# Sequential substitutions in a 91-residue minibinder against a Lachnospiraceae glutaredoxin domain

The target is a glutaredoxin domain-containing protein from Lachnospiraceae.

Target sequence: MNPAKPEVAEVFMNQELKLLTTFHCSKCKQVKKELMDAGISYVECPADEKSGIELVVKYRVMTAPALFIPESEESYRYITDFSEILKYIHENA

Starting minibinder sequence: SKERKKRIEEFFNRLNIYTPALISLVAEKKGPKLAKELMREYRELIEKEIKIDPELKDFLKNLLRYLDKGDEESLKEIDRDVKEKQIKIFN

This is the structural model for those sequences.
Amino acid sequence: MNPAKPEVAEVFMNQELKLLTTFHCSKCKQVKKELMDAGISYVECPADEKSGIELVVKYRVMTAPALFIPESEESYRYITDFSEILKYIHENA
Amino acid sequence: SKERKKRIEEFFNRLNIYTPALISLVAEKKGPKLAKELMREYRELIEKEIKIDPELKDFLKNLLRYLDKGDEESLKEIDRDVKEKQIKIFN
Repeated sequence: MNPAKPEVAEVFMNQELKLLTTFHCSKCKQVKKELMDAGISYVECPADEKSGIELVVKYRVMTAPALFIPESEESYRYITDFSEILKYIHENA
Repeated sequence: SKERKKRIEEFFNRLNIYTPALISLVAEKKGPKLAKELMREYRELIEKEIKIDPELKDFLKNLLRYLDKGDEESLKEIDRDVKEKQIKIFN
């Protein structure tokens, strides 16, 4: 059990990672493969669908791929640097 | 060239974030100020690429004409045209 924030960890398990993607995006395909290979659950949020539009508007993220990591019940922090996204995936595999 | 291909991939990636559908929704839900900022950024991306890439120039000028019209049908044509062009270049 994580002694720092066990109740927060349980809430974050009900809020999956989100991946902002775009049409015909080679880096997005690579991030999806890395997440799948690591066994990390996520929800894909294409920028032209409601779920992706909501992320872009709320967080003003203007590039893809972008990995959104639950921070609280209602908020995410995000990583837009491709190398840092891969680093996050590898550290949490 | 490989450098050109990478630049064009990133350019289309950014165009597919700033979609006209997003900008229209922002105008409705958040008001015109943010929507105007996003539209200006979208136009600036296109204008910059016109100066850099002569092979995309005529295509991109056509997108600017649709942006100038600004109605819902014209904005939907931009989304379709961008995706079709990406398929032709990268497939």

All structures and all effects on binding described here are computed, not measured.

## Trial 1: N13K

N13K replaces the binder's Asn13, in its first helix, with lysine. The substitution is expected to reduce affinity, so the starting design remains the parent sequence. Asn13 makes only slight contact with the target's Thr22, Cys25 and Ala64, a group of small side chains. Lys13 is not placed reliably by the model, and even those light contacts can no longer be counted on. A plausible reason is that a longer, charged side chain suits this small-residue surface less well than compact, neutral asparagine.

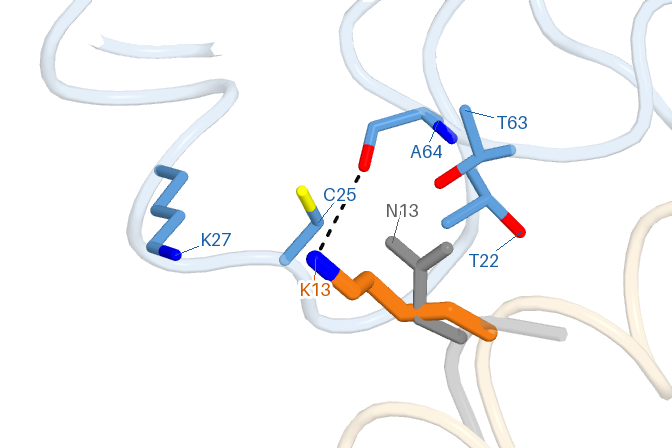
Close-up of N13K, with the old side chain in gray, the new one in orange and target residues, including Thr22, Cys25 and Ala64, in blue. These views use one predicted model apiece and draw its polar contacts as dashes; the text counts only contacts that most of the models share.

## Trial 2: Y18W

Y18W changes the binder's Tyr18, in the loop between its first two helices, to tryptophan. It comes out far ahead in the prediction and becomes part of the parent sequence. Tyr18 touches only Met62 of the target. Trp18 keeps that contact and adds Val56, Val57 and Arg60, while its side chain also hydrogen-bonds to the backbone of Val61. Nearby, the binder's Glu9 now contacts Ser26, and its Leu22 moves from Ile53 to Val57; the contact between the binder's Asn16 and Thr22 is lost. The larger aromatic surface of tryptophan probably suits this mostly nonpolar patch.

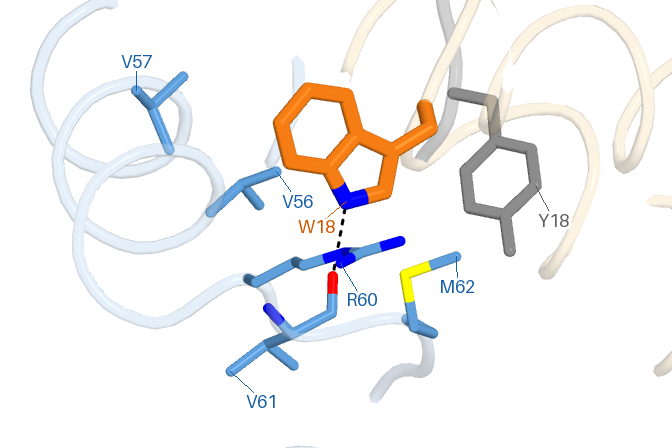
Close-up of Y18W beside target residues Val56, Val57, Arg60, Val61 and Met62.

## Trial 3: Q86F

Q86F puts phenylalanine in place of the binder's Gln86, in its last helix. Predicted binding is much weaker, and the parent sequence stays as it is, with Trp18. Gln86 lies against the target's Phe23 and its side chain hydrogen-bonds to that residue's backbone. Phe86 still meets Phe23 and also reaches His24, but the hydrogen bond is gone, and the binder's Trp18 loses its contact with Arg60. More aromatic contact is evidently not enough here; the bulk of the ring may be poorly accommodated.

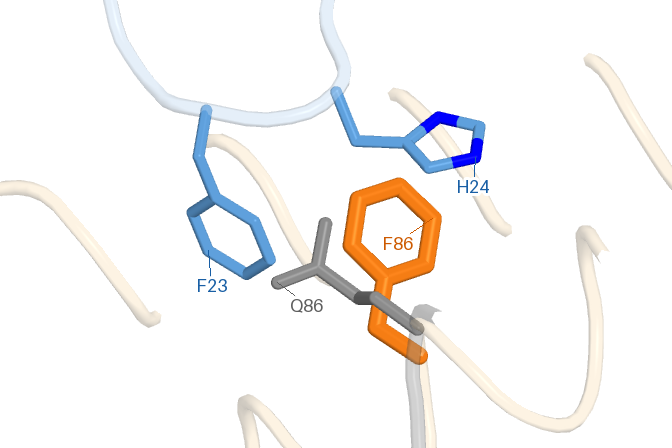
Close-up of Q86F beside target residues Phe23 and His24.

## Trial 4: I17G

I17G reduces the binder's Ile17, near the end of the first helix, to glycine. The substitution is expected to reduce affinity severely, and the parent sequence is retained. Ile17 rests against four target residues: Thr22, Val56, Met62 and Thr63. Glycine has no side chain with which to replace any of these contacts. The likely cost is the loss of nonpolar surface buried between the two proteins.

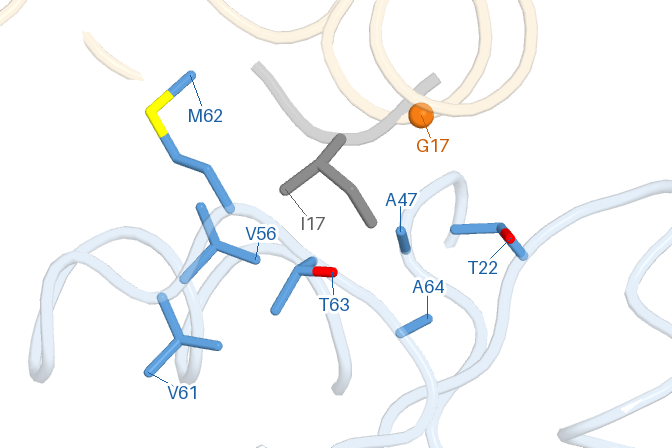
Close-up of I17G with surrounding target residues, including Thr22, Val56, Met62 and Thr63.

## Trial 5: N13H

N13H returns to the binder's position 13 in the first helix, this time introducing histidine. The model makes this variant far less likely to bind, and Asn13 stays. In the current parent sequence, Asn13 contacts the target's Thr22 and Cys25. His13 retains both and adds a side-chain hydrogen bond to the backbone of His24. Elsewhere, however, the binder's Glu9 loses its packing against Ser26 and its hydrogen bond to that residue's backbone. The binder's Leu22 shifts from Val57 to Ile53, and its Glu41 gains a salt bridge with Arg60. The bulkier ring may disturb the neighbouring contacts, at a cost that the local gain does not repay.

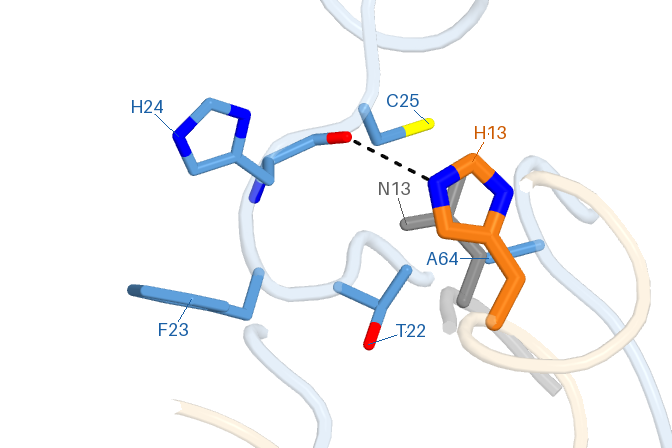
Close-up of N13H beside target residues that include Thr22, His24 and Cys25.

## Trial 6: E9T

E9T swaps the binder's Glu9, on the first helix, for threonine. Predicted binding is greatly reduced, and the parent sequence does not change. Glu9 lies against the target's Ser26 and hydrogen-bonds to both its side chain and its backbone. Thr9 keeps no stable contact with the target. The binder's Gln86 also loses its packing on Phe23, whereas Leu22 gains Ile53 and Glu41 gains a salt bridge with Arg60. Threonine is shorter and uncharged, so it probably cannot replace what glutamate offers Ser26.

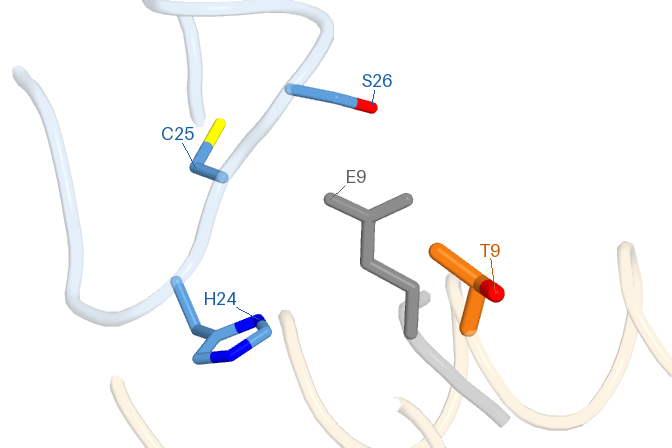
Close-up of E9T beside target residues His24, Cys25 and Ser26.

## Trial 7: F90Y

F90Y converts the binder's Phe90, near the end of the last helix, to tyrosine. This variant falls far behind in the prediction, and Phe90 is kept. Both side chains make the same light contact with the target's His24, and no other contact changes. The contacts therefore do not explain the size of the drop. The only chemical difference is the added hydroxyl group, which may be unwelcome in this setting.

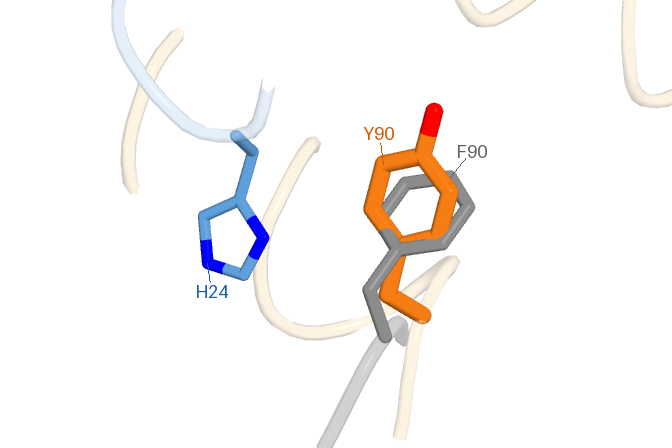
Close-up of F90Y beside the target's His24.

## Trial 8: E10Y

E10Y exchanges the binder's Glu10, in the first helix, for tyrosine. Affinity is expected to fall sharply, and the parent sequence carries on unaltered. Glu10 forms a salt bridge with the target's Lys27, which sits in a helix. Tyr10 has no dependable position in the model. Since tyrosine carries no negative charge, the loss of this charge pairing is the likeliest cause.

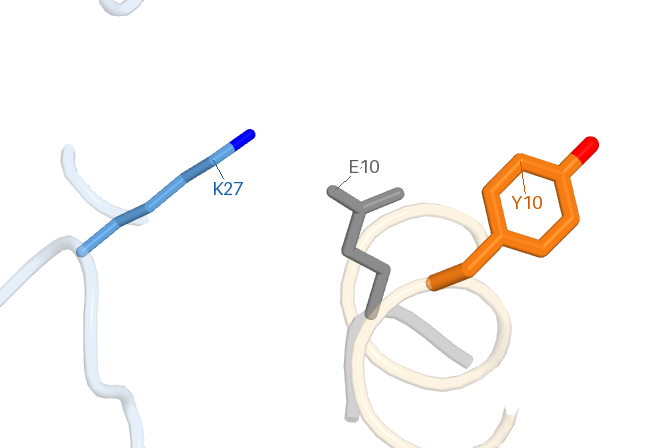
Close-up of E10Y, laid onto the earlier design's pose, with the target's Lys27.

## Trial 9: L22Q

L22Q turns the binder's Leu22, in its second helix, into glutamine. Predicted binding is far weaker, so leucine stays in the parent sequence. Leu22 packs against the target's Val57, part of the helical surface that Trp18 also covers. The model gives Gln22 no settled placement. A polar side chain is probably a poor partner for valine, which offers it only nonpolar surface.

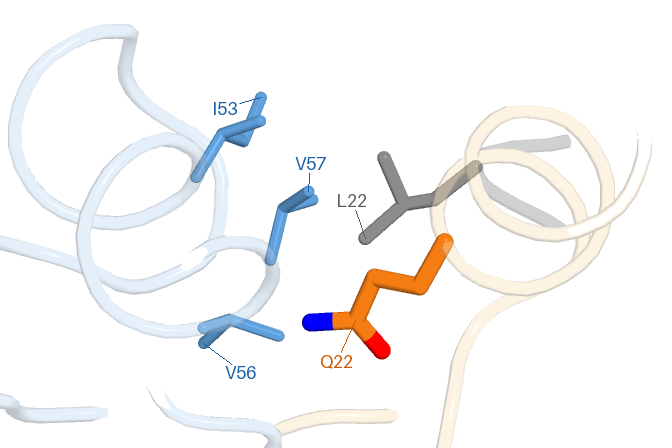
Close-up of L22Q, laid onto the earlier design's pose, with target residues Ile53, Val56 and Val57.

## Trial 10: W18E

W18E replaces the binder's Trp18, in the loop after the first helix, with glutamate. By the model, the variant is much less likely to bind, and Trp18 remains. Trp18 covers the target's Val56, Val57, Arg60 and Met62 and hydrogen-bonds to the backbone of Val61. Glu18 cannot be located with any certainty, so none of these contacts is dependably kept. Although Arg60 could in principle attract a negative charge, that possibility does not make up for the lost aromatic, nonpolar surface.

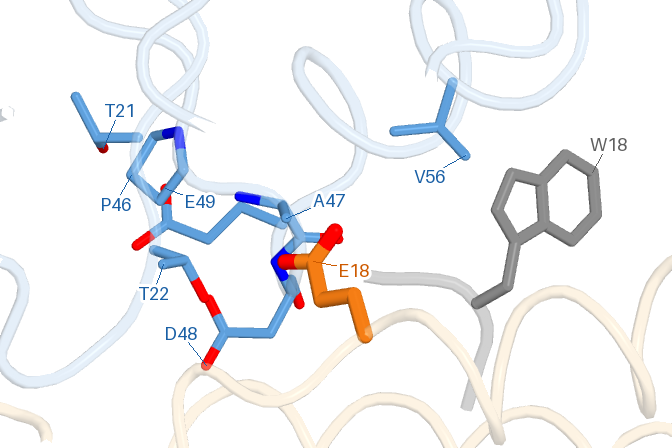
Close-up of W18E, laid onto the earlier design's pose, with nearby target residues including Thr22, Asp48 and Val56.

## Trial 11: K83V

K83V substitutes valine for the binder's Lys83, in the last helix. The predicted loss of affinity is large, and the parent sequence holds. Lys83 does two jobs: it lies against the target's Phe23 and forms a salt bridge with Asp48. Val83 has no lasting contact with the target, and the binder's Trp18 also loses Arg60. Valine is short and uncharged, so it probably cannot serve the acidic partner that lysine reaches.

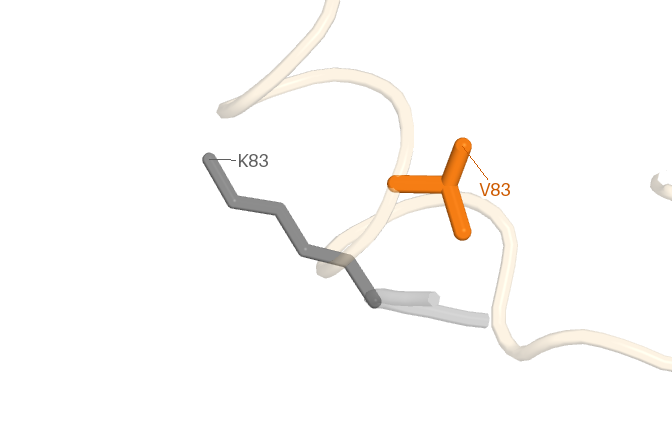
Close-up of K83V, with the old binder laid onto the new pose and no target residue near enough to be drawn.

## Trial 12: Q86W

Q86W tests a second aromatic residue, tryptophan, at the binder's position 86 in the last helix. It comes out far behind in the prediction, leaving Gln86 in the parent sequence. Gln86 packs against the target's Phe23 and hydrogen-bonds to its backbone. Trp86 has no trustworthy placement, so neither interaction can be assumed to survive. As with phenylalanine at this position, a large ring appears hard to accommodate.

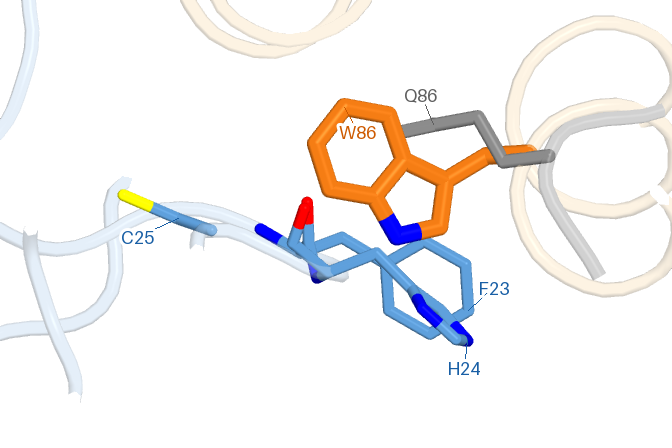
Close-up of Q86W, laid onto the earlier design's pose, with target residues Phe23, His24 and Cys25.

## Trial 13: L38Y

L38Y introduces tyrosine for the binder's Leu38, in its third helix. The substitution is expected to reduce affinity, and the parent sequence is unchanged. Both side chains contact the target's Met62, so the difference lies elsewhere. The binder's Trp18 loses Val56 and Val57, and Glu9 loses its packing on Ser26. Asn16 gains Thr22 and a side-chain hydrogen bond to the backbone of Phe23. The larger tyrosine may keep its own contact at the expense of Trp18's.

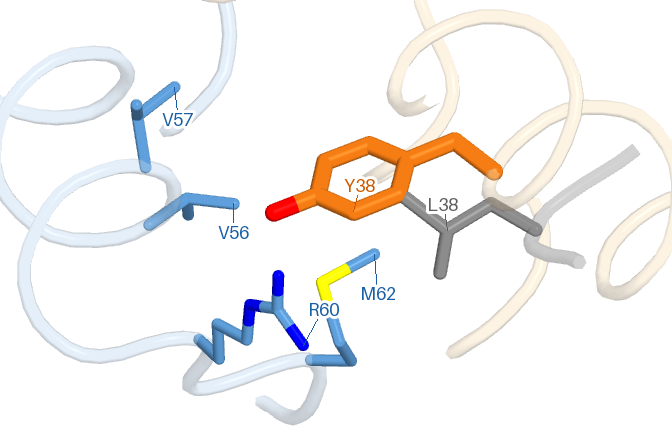
Close-up of L38Y beside target residues Val56, Val57, Arg60 and Met62.

## Trial 14: F90L

F90L places leucine at the binder's position 90, near the end of the last helix. Predicted binding is essentially unchanged, and phenylalanine is retained. Leu90 makes the same light contact with the target's His24 as Phe90 does. Elsewhere, the binder's Arg14 gains Met62 while Glu9 loses its packing on Ser26. It seems that a nonpolar side chain is tolerated here whether or not it is aromatic.

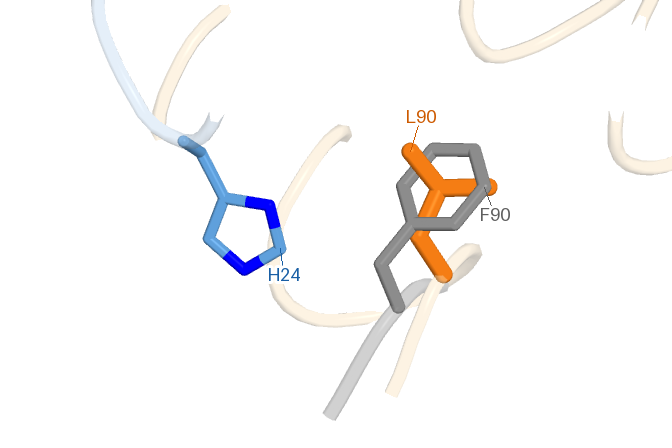
Close-up of F90L, with the old binder laid onto the new pose, beside the target's His24.

## Trial 15: Y66K

Y66K changes the binder's Tyr66, in the fourth helix, to lysine. Predicted binding is improved, and Lys66 joins Trp18 in the parent sequence. Neither Tyr66 nor Lys66 has a stable contact with the target, and no contact changes elsewhere. The gain is therefore unexplained by the interface.

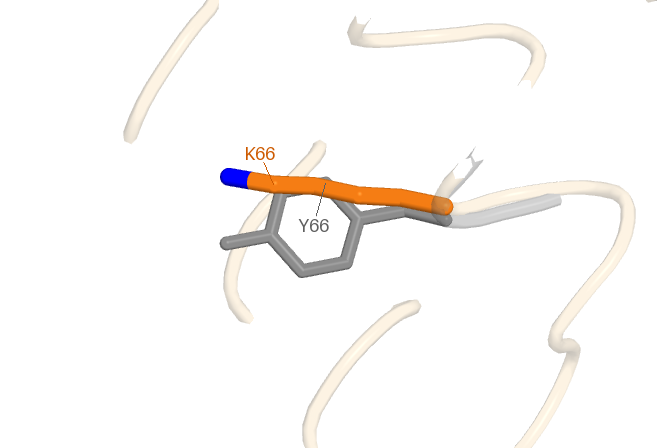
Close-up of Y66K, where no target residue is near enough to be drawn.

## Trial 16: W18Y

W18Y restores the starting design's tyrosine at the binder's loop position 18, now alongside Lys66. Affinity is expected to be much lower, and Trp18 stays. Trp18 contacts the target's Val56, Val57 and Met62 and hydrogen-bonds to the backbone of Val61. Tyr18 keeps Val56 and Met62, but its hydrogen bond goes to the backbone of Val56 instead, and Val57 is lost. The binder's Leu22 also loses Val57, and Asn13 loses Thr22. The smaller aromatic side chain probably covers too little of this surface.

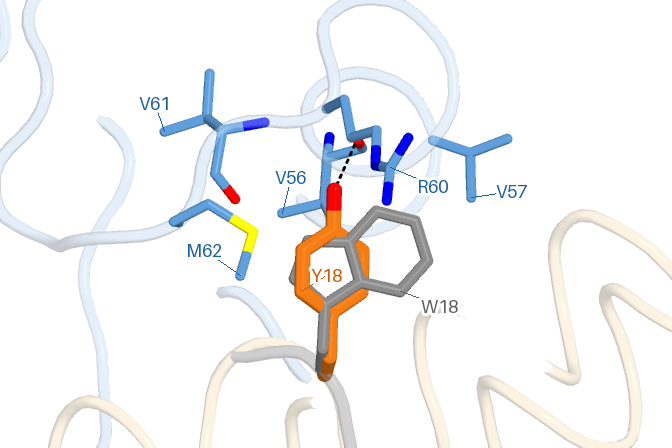
Close-up of W18Y beside target residues Val56, Val57, Arg60, Val61 and Met62.

## Trial 17: Q86M

Q86M gives the binder methionine at position 86, in the last helix. Predicted binding is stronger, and Met86 joins Trp18 and Lys66 in the parent sequence. Gln86 both packs against the target's Phe23 and hydrogen-bonds to its backbone; Met86 keeps only the packing. The trade nevertheless looks favorable, perhaps because a flexible, nonpolar side chain suits Phe23 without the bulk of an aromatic ring.

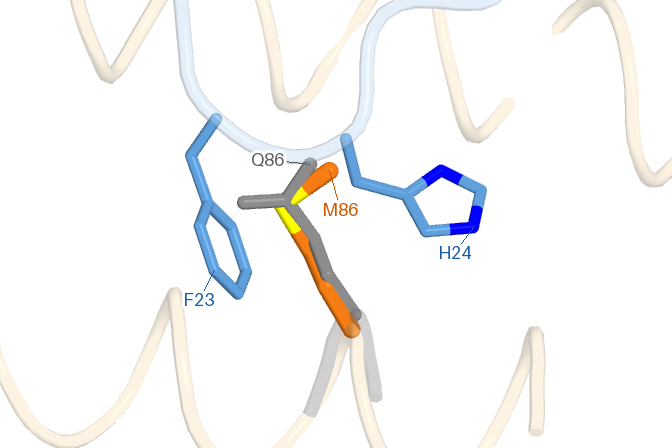
Close-up of Q86M beside target residues Phe23 and His24.

## Trial 18: W18Y with Met86 in place

W18Y is tested again at the binder's loop position 18, this time with both Lys66 and Met86 present. The variant is far less likely to bind, by the model, and the parent sequence keeps Trp18. Tyr18 holds on to the target's Val56, Arg60 and Met62, yet loses Val57 and exchanges the hydrogen bond to Val61's backbone for one to Val56's. The binder's Lys30 now touches Val57, and Leu22 gains Ile53. These additions do not compensate in the prediction, which again suggests that tryptophan's larger surface matters.

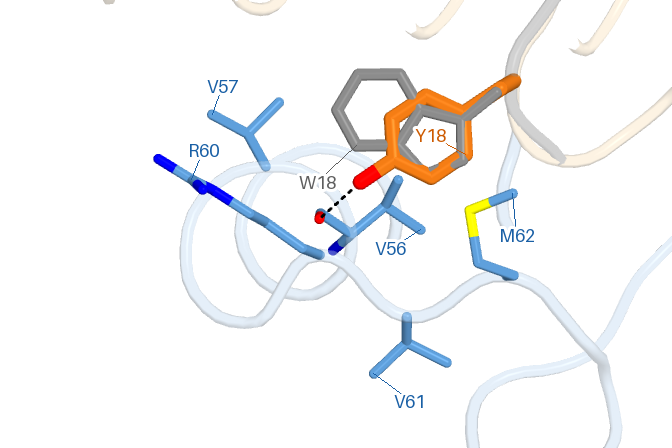
Close-up of W18Y in the Met86-containing design, with target residues Val56, Val57, Arg60, Val61 and Met62.

## Trial 19: L22I

L22I swaps the binder's Leu22, in the second helix, for its isomer isoleucine. Predicted binding is reduced, and leucine is kept. Leu22 packs on the target's Val57, whereas Ile22 packs on Ile53 instead. Both side chains are nonpolar and equal in size, so the different branching may be what redirects the contact.

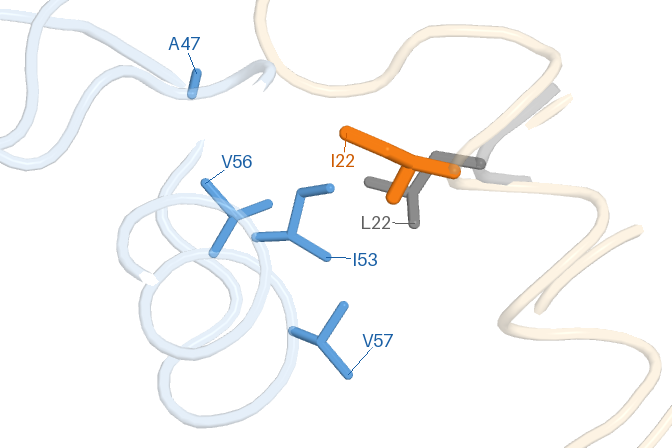
Close-up of L22I beside target residues Ala47, Ile53, Val56 and Val57.

## The best design and what this target wants

The best design overall is the parent sequence from trial 17, which carries Y18W, Y66K and Q86M. Its predicted binding is far stronger than that of the starting design.

Final minibinder sequence: SKERKKRIEEFFNRLNIWTPALISLVAEKKGPKLAKELMREYRELIEKEIKIDPELKDFLKNLLRKLDKGDEESLKEIDRDVKEKMIKIFN

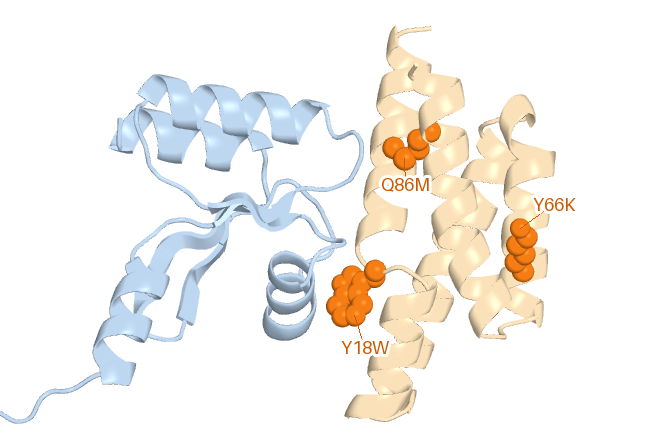
The whole final complex, with the target in pale blue, the binder in pale orange and the side chains that differ from the start as orange spheres.

The predictions favor a binder that covers the target's Val56, Val57, Arg60 and Met62 with a broad aromatic side chain. Tryptophan at binder position 18 does this best; tyrosine falls far behind in both retests, and glutamate also fails badly. Beside it, positions 17 and 22 call for nonpolar side chains. Glycine at 17 and glutamine at 22 are strongly disfavored, and even isoleucine at 22 is predicted to be worse than leucine. Leucine is also preferred to tyrosine at 38.

Charge matters at the edges. The predictions favor glutamate at position 9 for Ser26, glutamate at 10 for Lys27, and lysine at 83 for Asp48 and Phe23. Each was tested with only one uncharged replacement, and each replacement is much worse. Position 13, facing Thr22 and Cys25, favors compact asparagine over lysine or histidine.

Around Phe23, position 86 favors slender methionine over glutamine, and either over phenylalanine or tryptophan. Position 90, near His24, accepts phenylalanine or leucine but not tyrosine. Lysine at 66 helps in the prediction for reasons that the contacts do not show.

New contacts alone are a poor guide. Phenylalanine at 86 and histidine at 13 each add an interaction with the target, yet both are predicted to bind far less well. The predictions favor adding contacts only where the surrounding ones survive, and they advise against large rings at 13 and 86 and against polar or missing side chains on the nonpolar patch.